Antibody Fv variants against the Ras-associating domain of human Ras and Rab interactor 2

Target, the Ras-associating domain of Ras and Rab interactor 2: FQNYLRVAFQEVNSGCTGKTLLVRPYITTEDVCQICAEKFKVGDPEEYSLFLFVDETWQQLAEDTYPQKIKAELHSRPQPHIFHFVYKRIKN

Starting binder, with heavy (HC) and light (LC) chains each numbered sequentially: VH: QVQLVQSGAEVKKPGSSVKVSCKASGYTFRSYQIHWVRQAPGQGLEWIGVINPGEGITAYNQKFKGRATITADKSTSTAYMELSSLRSEDTAVYYCARFAKLYRAPDDDVAVWGQGTLVTVSS VL: QIQLTQSPSSLSASVGDRVTITCSASSSVSYVYWYQQKPGKAPKAWIYKTSELASGVPSRFSGSGSGTDYTLTISSLQPEDFATYYCQQKYEQLATFGGGTKVEIK

Backbone model:
């Protein structure tokens, strides 16, 4: 499925839940945040962002980045990579 | 200051093509999408499509699929919209625009429109 | 794709009247943006993120709403407020505009 992105939703008082989002292949991180706010029914979307967890590190993805491109680049590496896109609150 | 300056008015015959330019200044061109919107005389705003200048990625209103082509030249900070197979119904003012971001916008995140380009299609 | 329906399409009101313009989305959206357009001019950003007034917009303007239903309100209409107002949303890069509401001063 070329048009999908797996995103985990992390909330303060619960574990992670994941959803496979059907998305356009060229959407931005801003667009993913908009979809996540709707799908996960958050009332305060300014307080959330999309994060990448890879190589045991977290990074907040800037709004003008392309998660599908990041996914493709990670998959093009010659060795297996474990990575997660996580929609979560910006503050701890 | 953020500014979008468009090319001048054009008169075209049915069946021809038009290419409108939109030169951006006052911000990092690659960091914002450029949208194209038209307005026929006495009518509302109609979205045509968008380009992400950093990656060259486009999306279009399905109504214009196959006729509209949006491009960008990063070296000149200029976006272009070309509309082919023109008809009299394509007579409109064509705008380029930079819309505001949805989340975590910088302090200078203003929506800015070009001055508009009148395209008249008549025989 | 999301459609925005503005109501009314036009209205005529007296200076000092309270004016309310509505914008209804075909499905839930995060924010609605408003633009003011005067004849012969490009649209101008008027209200950001549903309720945040653009720089220089008088405090008589306000925006509100959530989900599918949004409003722009002018608390006391002034002669310089005659214009057409458009609502707009963006979802997955696709932008949509409402049909516009033309405000005329009697």
């Amino acid at each position: 499925f070329q048009n999908y992105l797996r995103v985990a939703f992390q909330e303060v008082n619960s574990g992670c839940t994941g959803k496979t989002l059907l998305v356009r292949p060229y959407i931005t991180t801003e667009d993913v945040c908009q979809i996540c706010a709707e799908k996960f029914k958050v009332g305060d979307p300014e307080e959330y962002s999309l994060f990448l967890f890879v190589d045991e590190t977290w990074q907040q993805l800037a709004e003008d980045t392309y998660p599908q491109k990041i996914k493709a680049e990670l998959h093009s590496r010659p060795q297996p990579h474990i990575f997660h896109f996580v929609y979560k609150r910006i503050k701890n | 200051q953020v500014q979008l300056v468009q090319s001048g008015a054009e008169v075209k015959k049915p069946g021809s093509s038009v290419k409108v330019s939109c030169k951006a200044s006052g911000y990092t061109f690659r960091s914002y999408q450029i949208h194209w919107v038209r307005q026929a005389p006495g009518q509302g705003l109609e979205w045509i499509g968008v380009i992400n200048p950093g990656e060259g990625i486009t999306a279009y209103n399905q109504k214009f699929k196959g006729r509209a082509t949006i491009t960008a030249d990063k070296s000149t900070s200029t976006a272009y919209m070309e509309l082919s197979s023109l008809r009299s119904e394509d007579t409109a003012v064509y705008y380029c625009a930079r819309f505001a971001k949805l989340y975590r916008a910088p302090d200078d995140d203003v929506a800015v429109w070009g001055q508009g380009t009148l395209v008249t299609v008549s025989s | 794709q999301i459609q925005l329906t503005q109501s009314p399409s036009s209205l005529s009101a007296s200076v000092g009247d309270r004016v309310t313009i509505t914008c209804s989305a075909s499905s839930s959206v995060s924010y609605v943006y408003w633009y003011q357009q005067k004849p012969g001019k490009a649209p101008k950003a008027w209200i950001y993120k549903t309720s945040e007034l653009a720089s220089g917009v008088p405090s008589r303007f306000s925006g509100s709403g959530s989900g599918t239903d949004y409003t722009l309100t002018i608390s006391s209409l002034q002669p310089e407020d005659f214009a057409t107002y458009y609502c707009q949303q963006k979802y997955e890069q696709l932008a949509t505009f409402g049909g516009g509401t033309k405000v005329e001063i009697k």

Every structure and binding outcome described here is a computational prediction, not a measurement.

1. Calculations indicate that HC p.Arg104Tyr + LC p.Ser30Tyr + LC p.Tyr91Thr strongly disfavors complex formation relative to the starting design. In CDR-H3, HC Arg104 forms a salt bridge with target Glu63 and hydrogen-bonds to the target backbone at Glu46 and Tyr48, a network that neutral tyrosine cannot reproduce. LC Tyr91 lies against target Gln34, which LC Ser30 only grazes. The mutant has no reliable modelled placement, so loss of the arginine is only a plausible cause. The starting design is retained.

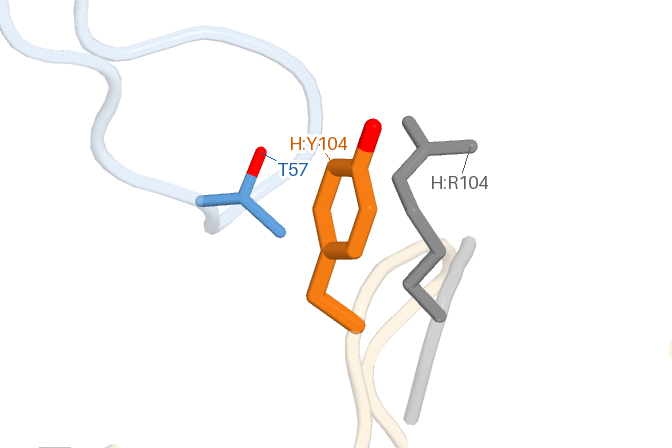
HC p.Arg104Tyr near target Thr57, with the previous binder superposed on the new pose, the old side chain gray, the new one orange and the target blue. The close-ups each come from a single predicted structure, whose polar contacts are dashed; some don't hold up in repeat predictions, and the text doesn't count them.

2. For the HC p.Tyr103Phe + LC p.Ser30Thr + LC p.Gln93Ser mutant, binding probably improves. Without its hydroxyl, the HC 103 ring still rests on target Cys33, Gln34, Pro45 and Glu46, and now meets Glu30. LC Thr30 hydrogen-bonds to target Gln34. In CDR-L3, LC Ser93 exchanges glutamine's bond to the target Tyr26 backbone for backbone and side-chain bonds to target Asp31. Short hydroxyl side chains appear to suit this polar surface, although the contributions cannot be separated. All three edits are carried forward.

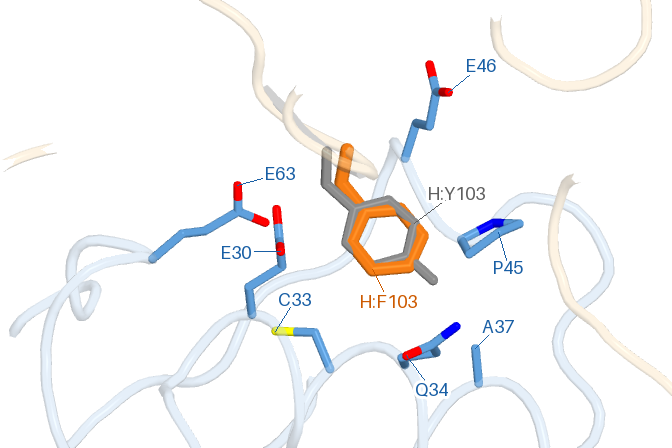
HC p.Tyr103Phe among target Glu30, Cys33, Gln34, Pro45 and Glu46.

3. LC p.Tyr31Trp + LC p.Lys49Asn + LC p.Lys90His likely gives a much looser binder than the best design so far. All three original residues engage carboxylates: LC Tyr31 hydrogen-bonds to target Glu46, while LC Lys49 and LC Lys90 form salt bridges with target Glu46 and Glu30, respectively. Removing a hydroxyl and two positive charges may spoil the match to this acidic surface, but the new complex is too uncertain to interpret. The edits are dropped.

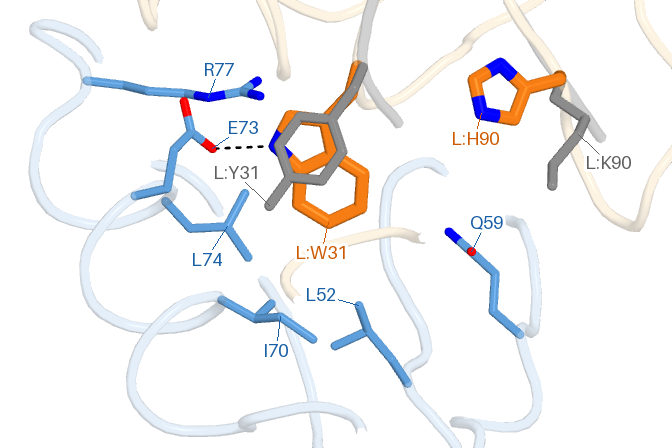
LC p.Tyr31Trp + LC p.Lys90His, with the previous binder overlaid on the new pose and target Leu52, Gln59, Ile70, Glu73, Leu74 and Arg77 drawn.

4. By calculation, HC p.Pro106Lys + LC p.Leu94Met + LC p.Ala95Leu favors complex formation. LC Met94 lies against target Tyr26, as leucine does, and neither HC 106 nor LC 95 touches the target consistently before or after. The contacts therefore leave the gain unexplained; altered loop shape or added positive charge facing an acidic target may contribute. This mutant becomes the best design so far.

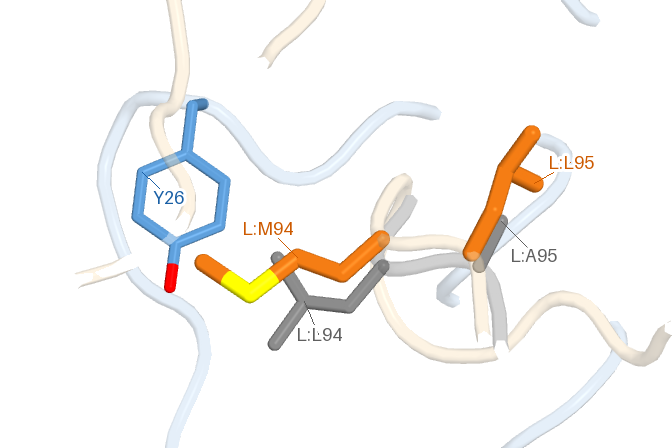
LC p.Leu94Met + LC p.Ala95Leu with target Tyr26.

5. With HC p.Lys101Pro + LC p.Lys90Arg + LC p.Ser93Gln, binding probably deteriorates sharply. The light-chain edits replace partners of target Glu30 and Asp31. Proline removes a charge lying near target Glu30, Glu63 and Asp64, and may also distort CDR-H3. No dependable binding geometry emerges to distinguish these effects, and none of the edits is kept.

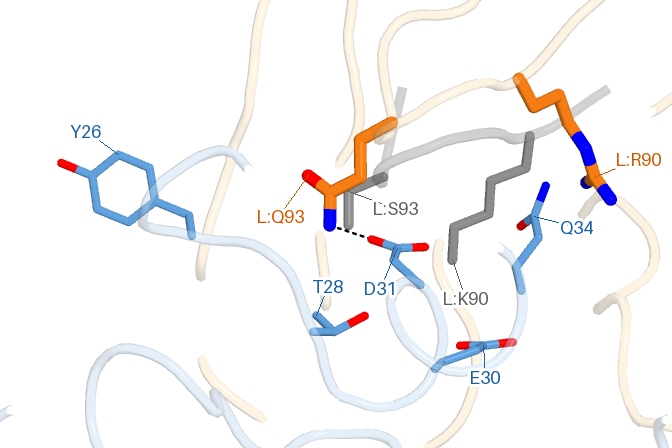
LC p.Lys90Arg + LC p.Ser93Gln with target Tyr26, Thr28, Glu30, Asp31 and Gln34.

6. LC p.Lys90His alone likely makes the binder far looser. The backbone hydrogen bond to target Gln34 survives, but the salt bridge to target Glu30 disappears. Contacts also shift elsewhere, including lost packing against target Tyr26 and Lys69. Histidine is shorter than lysine and mostly uncharged, so this isolated edit suggests that reach and charge matter here. Lysine stays.

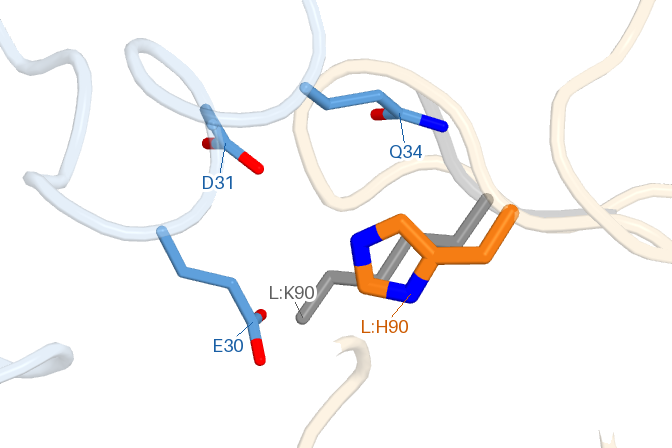
LC p.Lys90His beside target Glu30, Asp31 and Gln34.

7. Calculations indicate that HC p.Leu102Lys + HC p.Arg104Lys + LC p.Met94Ile strongly disfavors association. HC Leu102 normally fits against target Glu30 and Gln34, and LC Met94 against target Tyr26. Lysine at HC 104 preserves the charge but lacks the branched array of donors with which arginine can hold a carboxylate and backbone carbonyls together. Lost packing or hydrogen bonding could be responsible, though the mutant cannot be placed with confidence. It is set aside.

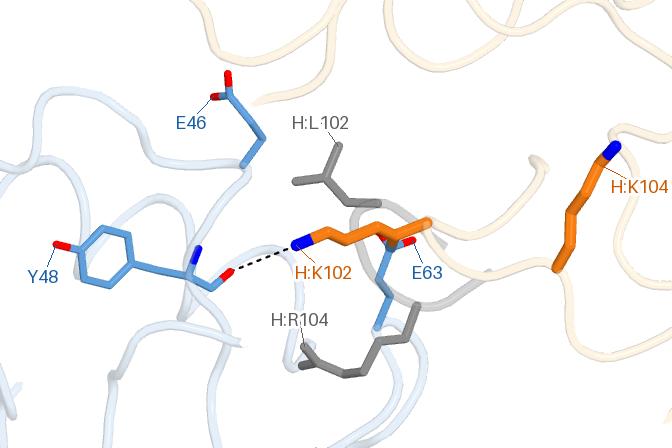
HC p.Leu102Lys + HC p.Arg104Lys with target Glu46, Tyr48 and Glu63, the previous binder superposed on the new pose.

8. For HC p.Ser31Tyr + HC p.Leu102Lys + LC p.Thr30Tyr, binding probably weakens greatly. HC Tyr31, like serine, only brushes target Asp64. HC Lys102 leaves target Glu30 and Gln34 for Glu63, while LC Tyr30 leaves target Gln34 for Ala37, Glu38, Val42 and Pro45. The unedited HC Arg104 also loses its bonds to the target backbone at Glu46 and Tyr48, suggesting that the new contacts come at the cost of displacing CDR-H3. The edits are discarded.

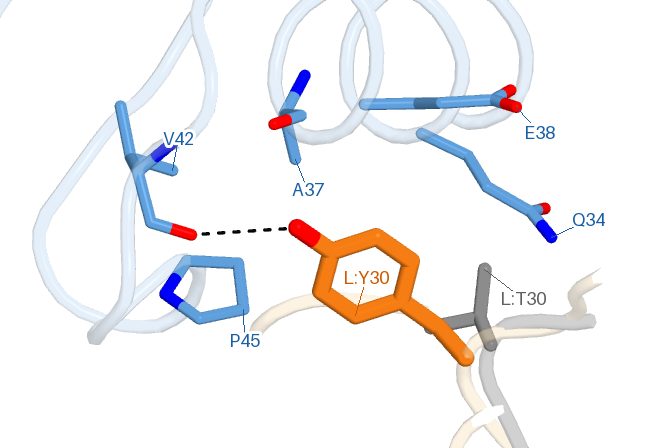
LC p.Thr30Tyr among target Gln34, Ala37, Glu38, Val42 and Pro45.

9. HC p.Ile57Phe + HC p.Ala59Glu + HC p.Arg104Leu likely yields a looser binder. In CDR-H2, HC Phe57 keeps target Tyr26 and Tyr66 and adds Phe1, while HC Glu59 trades contact with target Tyr26 for a salt bridge to Arg24. HC Leu104, however, scarcely reaches target Glu63 and makes none of arginine's polar bonds. That loss plausibly outweighs the gains, even though HC Lys101 now pairs with target Glu63. The best design so far is unchanged.

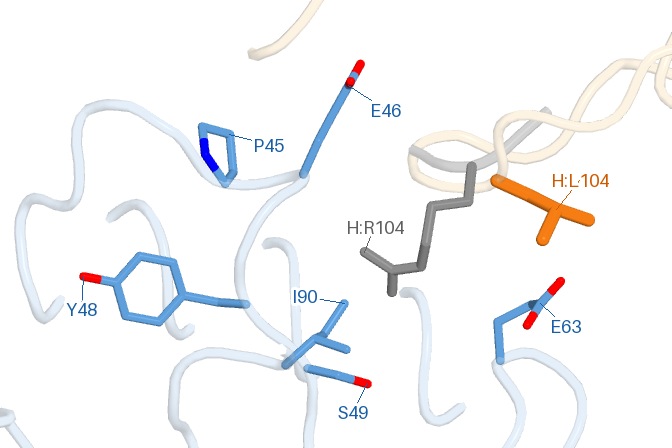
HC p.Arg104Leu with target Glu46, Tyr48, Ser49, Glu63 and Ile90.

10. In the calculations, LC p.Thr30Ser + LC p.Lys90Arg + LC p.Ser93Gln strongly disfavors the complex. LC Arg90 retains the salt bridge to target Glu30 and the backbone bond to Gln34. LC Ser30 switches from target Gln34 to Glu38, and LC Gln93 from target Asp31 to the Tyr26 backbone. Farther away, HC Asn52 releases target Tyr66. Preserving the charge at LC 90 thus seems insufficient in this combination, which is not adopted.

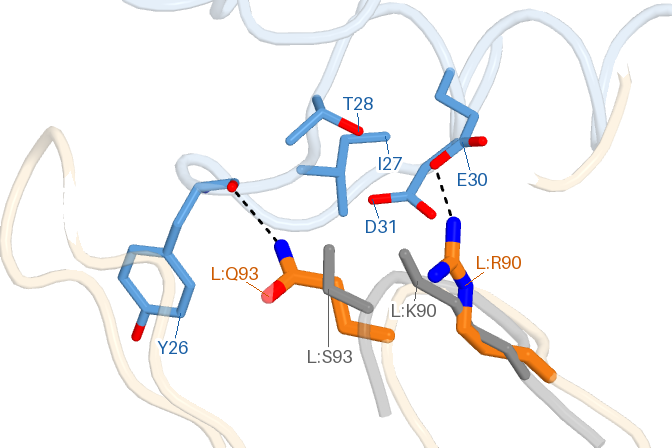
LC p.Lys90Arg + LC p.Ser93Gln beside target Tyr26, Ile27, Thr28, Glu30 and Asp31.

11. For the LC p.Lys90Tyr + LC p.Tyr91Val + LC p.Ser93Tyr mutant, binding probably falls steeply. The replaced CDR-L3 residues all engage one target helix: lysine at Glu30, tyrosine at Gln34 and Ile35, and serine at Asp31. The edits remove a charge, shrink a packing surface and put a ring in place of a small side chain. Any of these could spoil the fit, but the model settles on no trustworthy arrangement. None is carried forward.

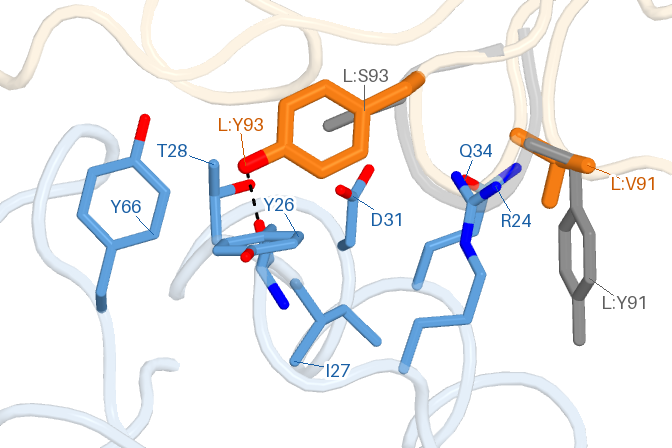
LC p.Tyr91Val + LC p.Ser93Tyr with target residues including Tyr26, Asp31 and Gln34.

12. HC p.Gln33Leu + LC p.Lys90Gln + LC p.Ser93Gln likely makes the binder much looser. LC Gln90 reduces the salt bridge with target Glu30 to a hydrogen bond. LC Gln93 bonds to target Asp31 and the Tyr26 backbone but lacks serine's backbone bond to Asp31, and HC Leu33 makes no lasting contact. The result fits a need for charge at LC 90, although the other edits may share responsibility. All three are dropped.

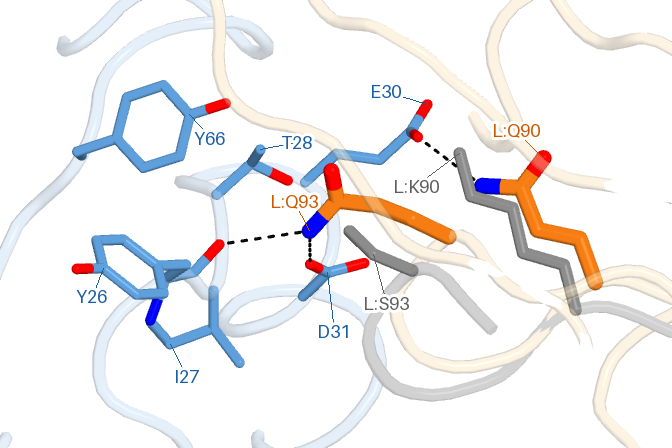
LC p.Lys90Gln + LC p.Ser93Gln with target residues including Tyr26, Glu30 and Asp31.

13. Calculations indicate that HC p.Asp107Pro favors complex formation. Neither residue at this CDR-H3 position touches the target steadily, so direct contacts do not account for the gain. Proline may stiffen the loop that presents HC Leu102, Phe103 and Arg104, and removing aspartate may ease repulsion from the acidic target surface. The edit joins the best design so far.

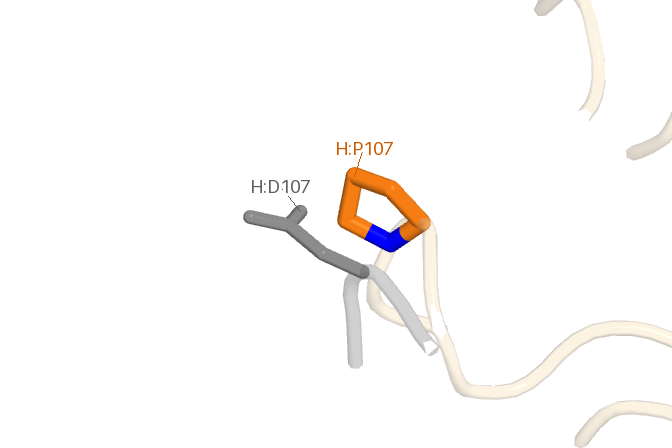
HC p.Asp107Pro, with no target residue near enough to be drawn.

14. With HC p.Gln33Leu alone, binding probably deteriorates. The CDR-H1 glutamine grazes target Thr28 and Tyr66, whereas leucine grazes only Tyr66. The light chain even gains polar bonds to target Asp31 and Tyr26, so the contacts explain the result poorly. An amide may simply suit these polar surroundings better than a hydrocarbon. Glutamine is retained.

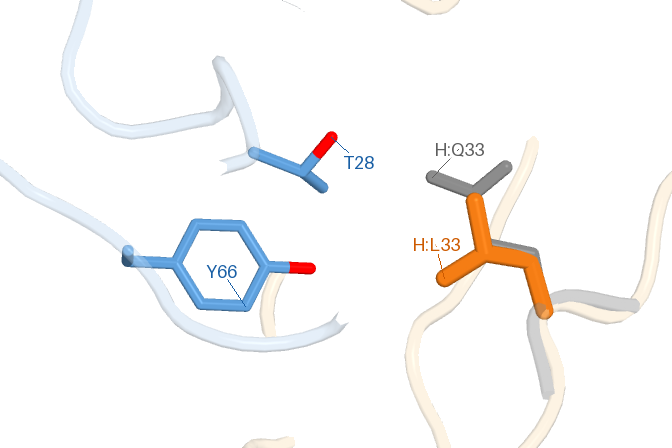
HC p.Gln33Leu near target Thr28 and Tyr66.

15. HC p.Lys101Arg + LC p.Tyr91Arg + LC p.Met94Leu likely gives a looser binder than the best design so far. HC Arg101, like lysine, remains at the margin of the interface. LC Arg91 gains a salt bridge to target Glu38 but gives up tyrosine's packing against Gln34 and Ile35. LC Leu94 only skims target Arg24, and both this position and HC Ala59 lose contact with target Tyr26. The new ion pair apparently cannot repay the lost packing, and the edits are not kept.

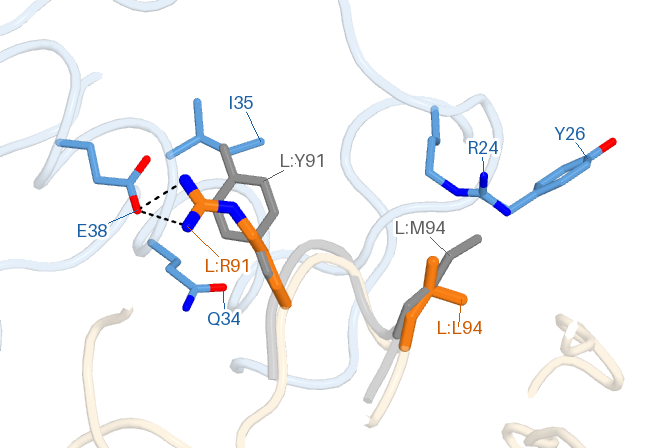
LC p.Tyr91Arg + LC p.Met94Leu with target Arg24, Tyr26, Gln34, Ile35 and Glu38.

The best design overall is mutant 13, which has a confidently modelled interface and is predicted to bind far better than the starting design. It carries HC p.Tyr103Phe + HC p.Pro106Lys + HC p.Asp107Pro + LC p.Ser30Thr + LC p.Gln93Ser + LC p.Leu94Met + LC p.Ala95Leu.

Its sequence is: VH: QVQLVQSGAEVKKPGSSVKVSCKASGYTFRSYQIHWVRQAPGQGLEWIGVINPGEGITAYNQKFKGRATITADKSTSTAYMELSSLRSEDTAVYYCARFAKLFRAKPDDVAVWGQGTLVTVSS VL: QIQLTQSPSSLSASVGDRVTITCSASSSVTYVYWYQQKPGKAPKAWIYKTSELASGVPSRFSGSGSGTDYTLTISSLQPEDFATYYCQQKYESMLTFGGGTKVEIK

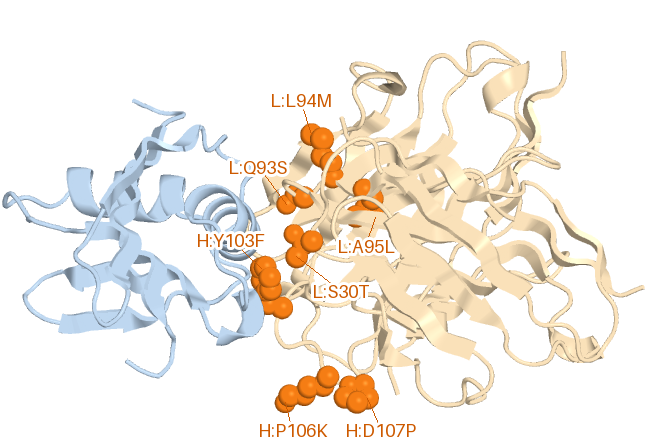
The whole final complex, with the target pale blue, the binder pale orange and side chains that differ from the start as orange spheres.

For this target, the predictions favor well-placed cations facing its glutamates: LC Lys90 at Glu30, LC Lys49 at Glu46, and HC Arg104 at Glu63, where it also holds the backbone of Glu46 and Tyr48. The case is clearest for LC Lys90, the only one edited alone. Around the target helix bearing Gln34, they favor nonpolar and aromatic packing from HC Leu102, HC Phe103 and LC Tyr91, with small hydroxyl side chains at LC 30 and LC 93 to bond target Gln34 and Asp31. Target Tyr26 and Tyr66 are covered by HC Asn52, Glu55, Ile57 and Ala59 together with LC Met94. Outside the main contacts, proline is preferred to aspartate at HC 107, and glutamine to leucine at HC 33.

The predictions disfavor every mutant that replaces LC Lys90 or HC Arg104, including combinations that conserve the charge. They also argue against combinations that put lysine at HC 102, place bulky rings at LC 30 or LC 93, or exchange established packing for a new salt bridge.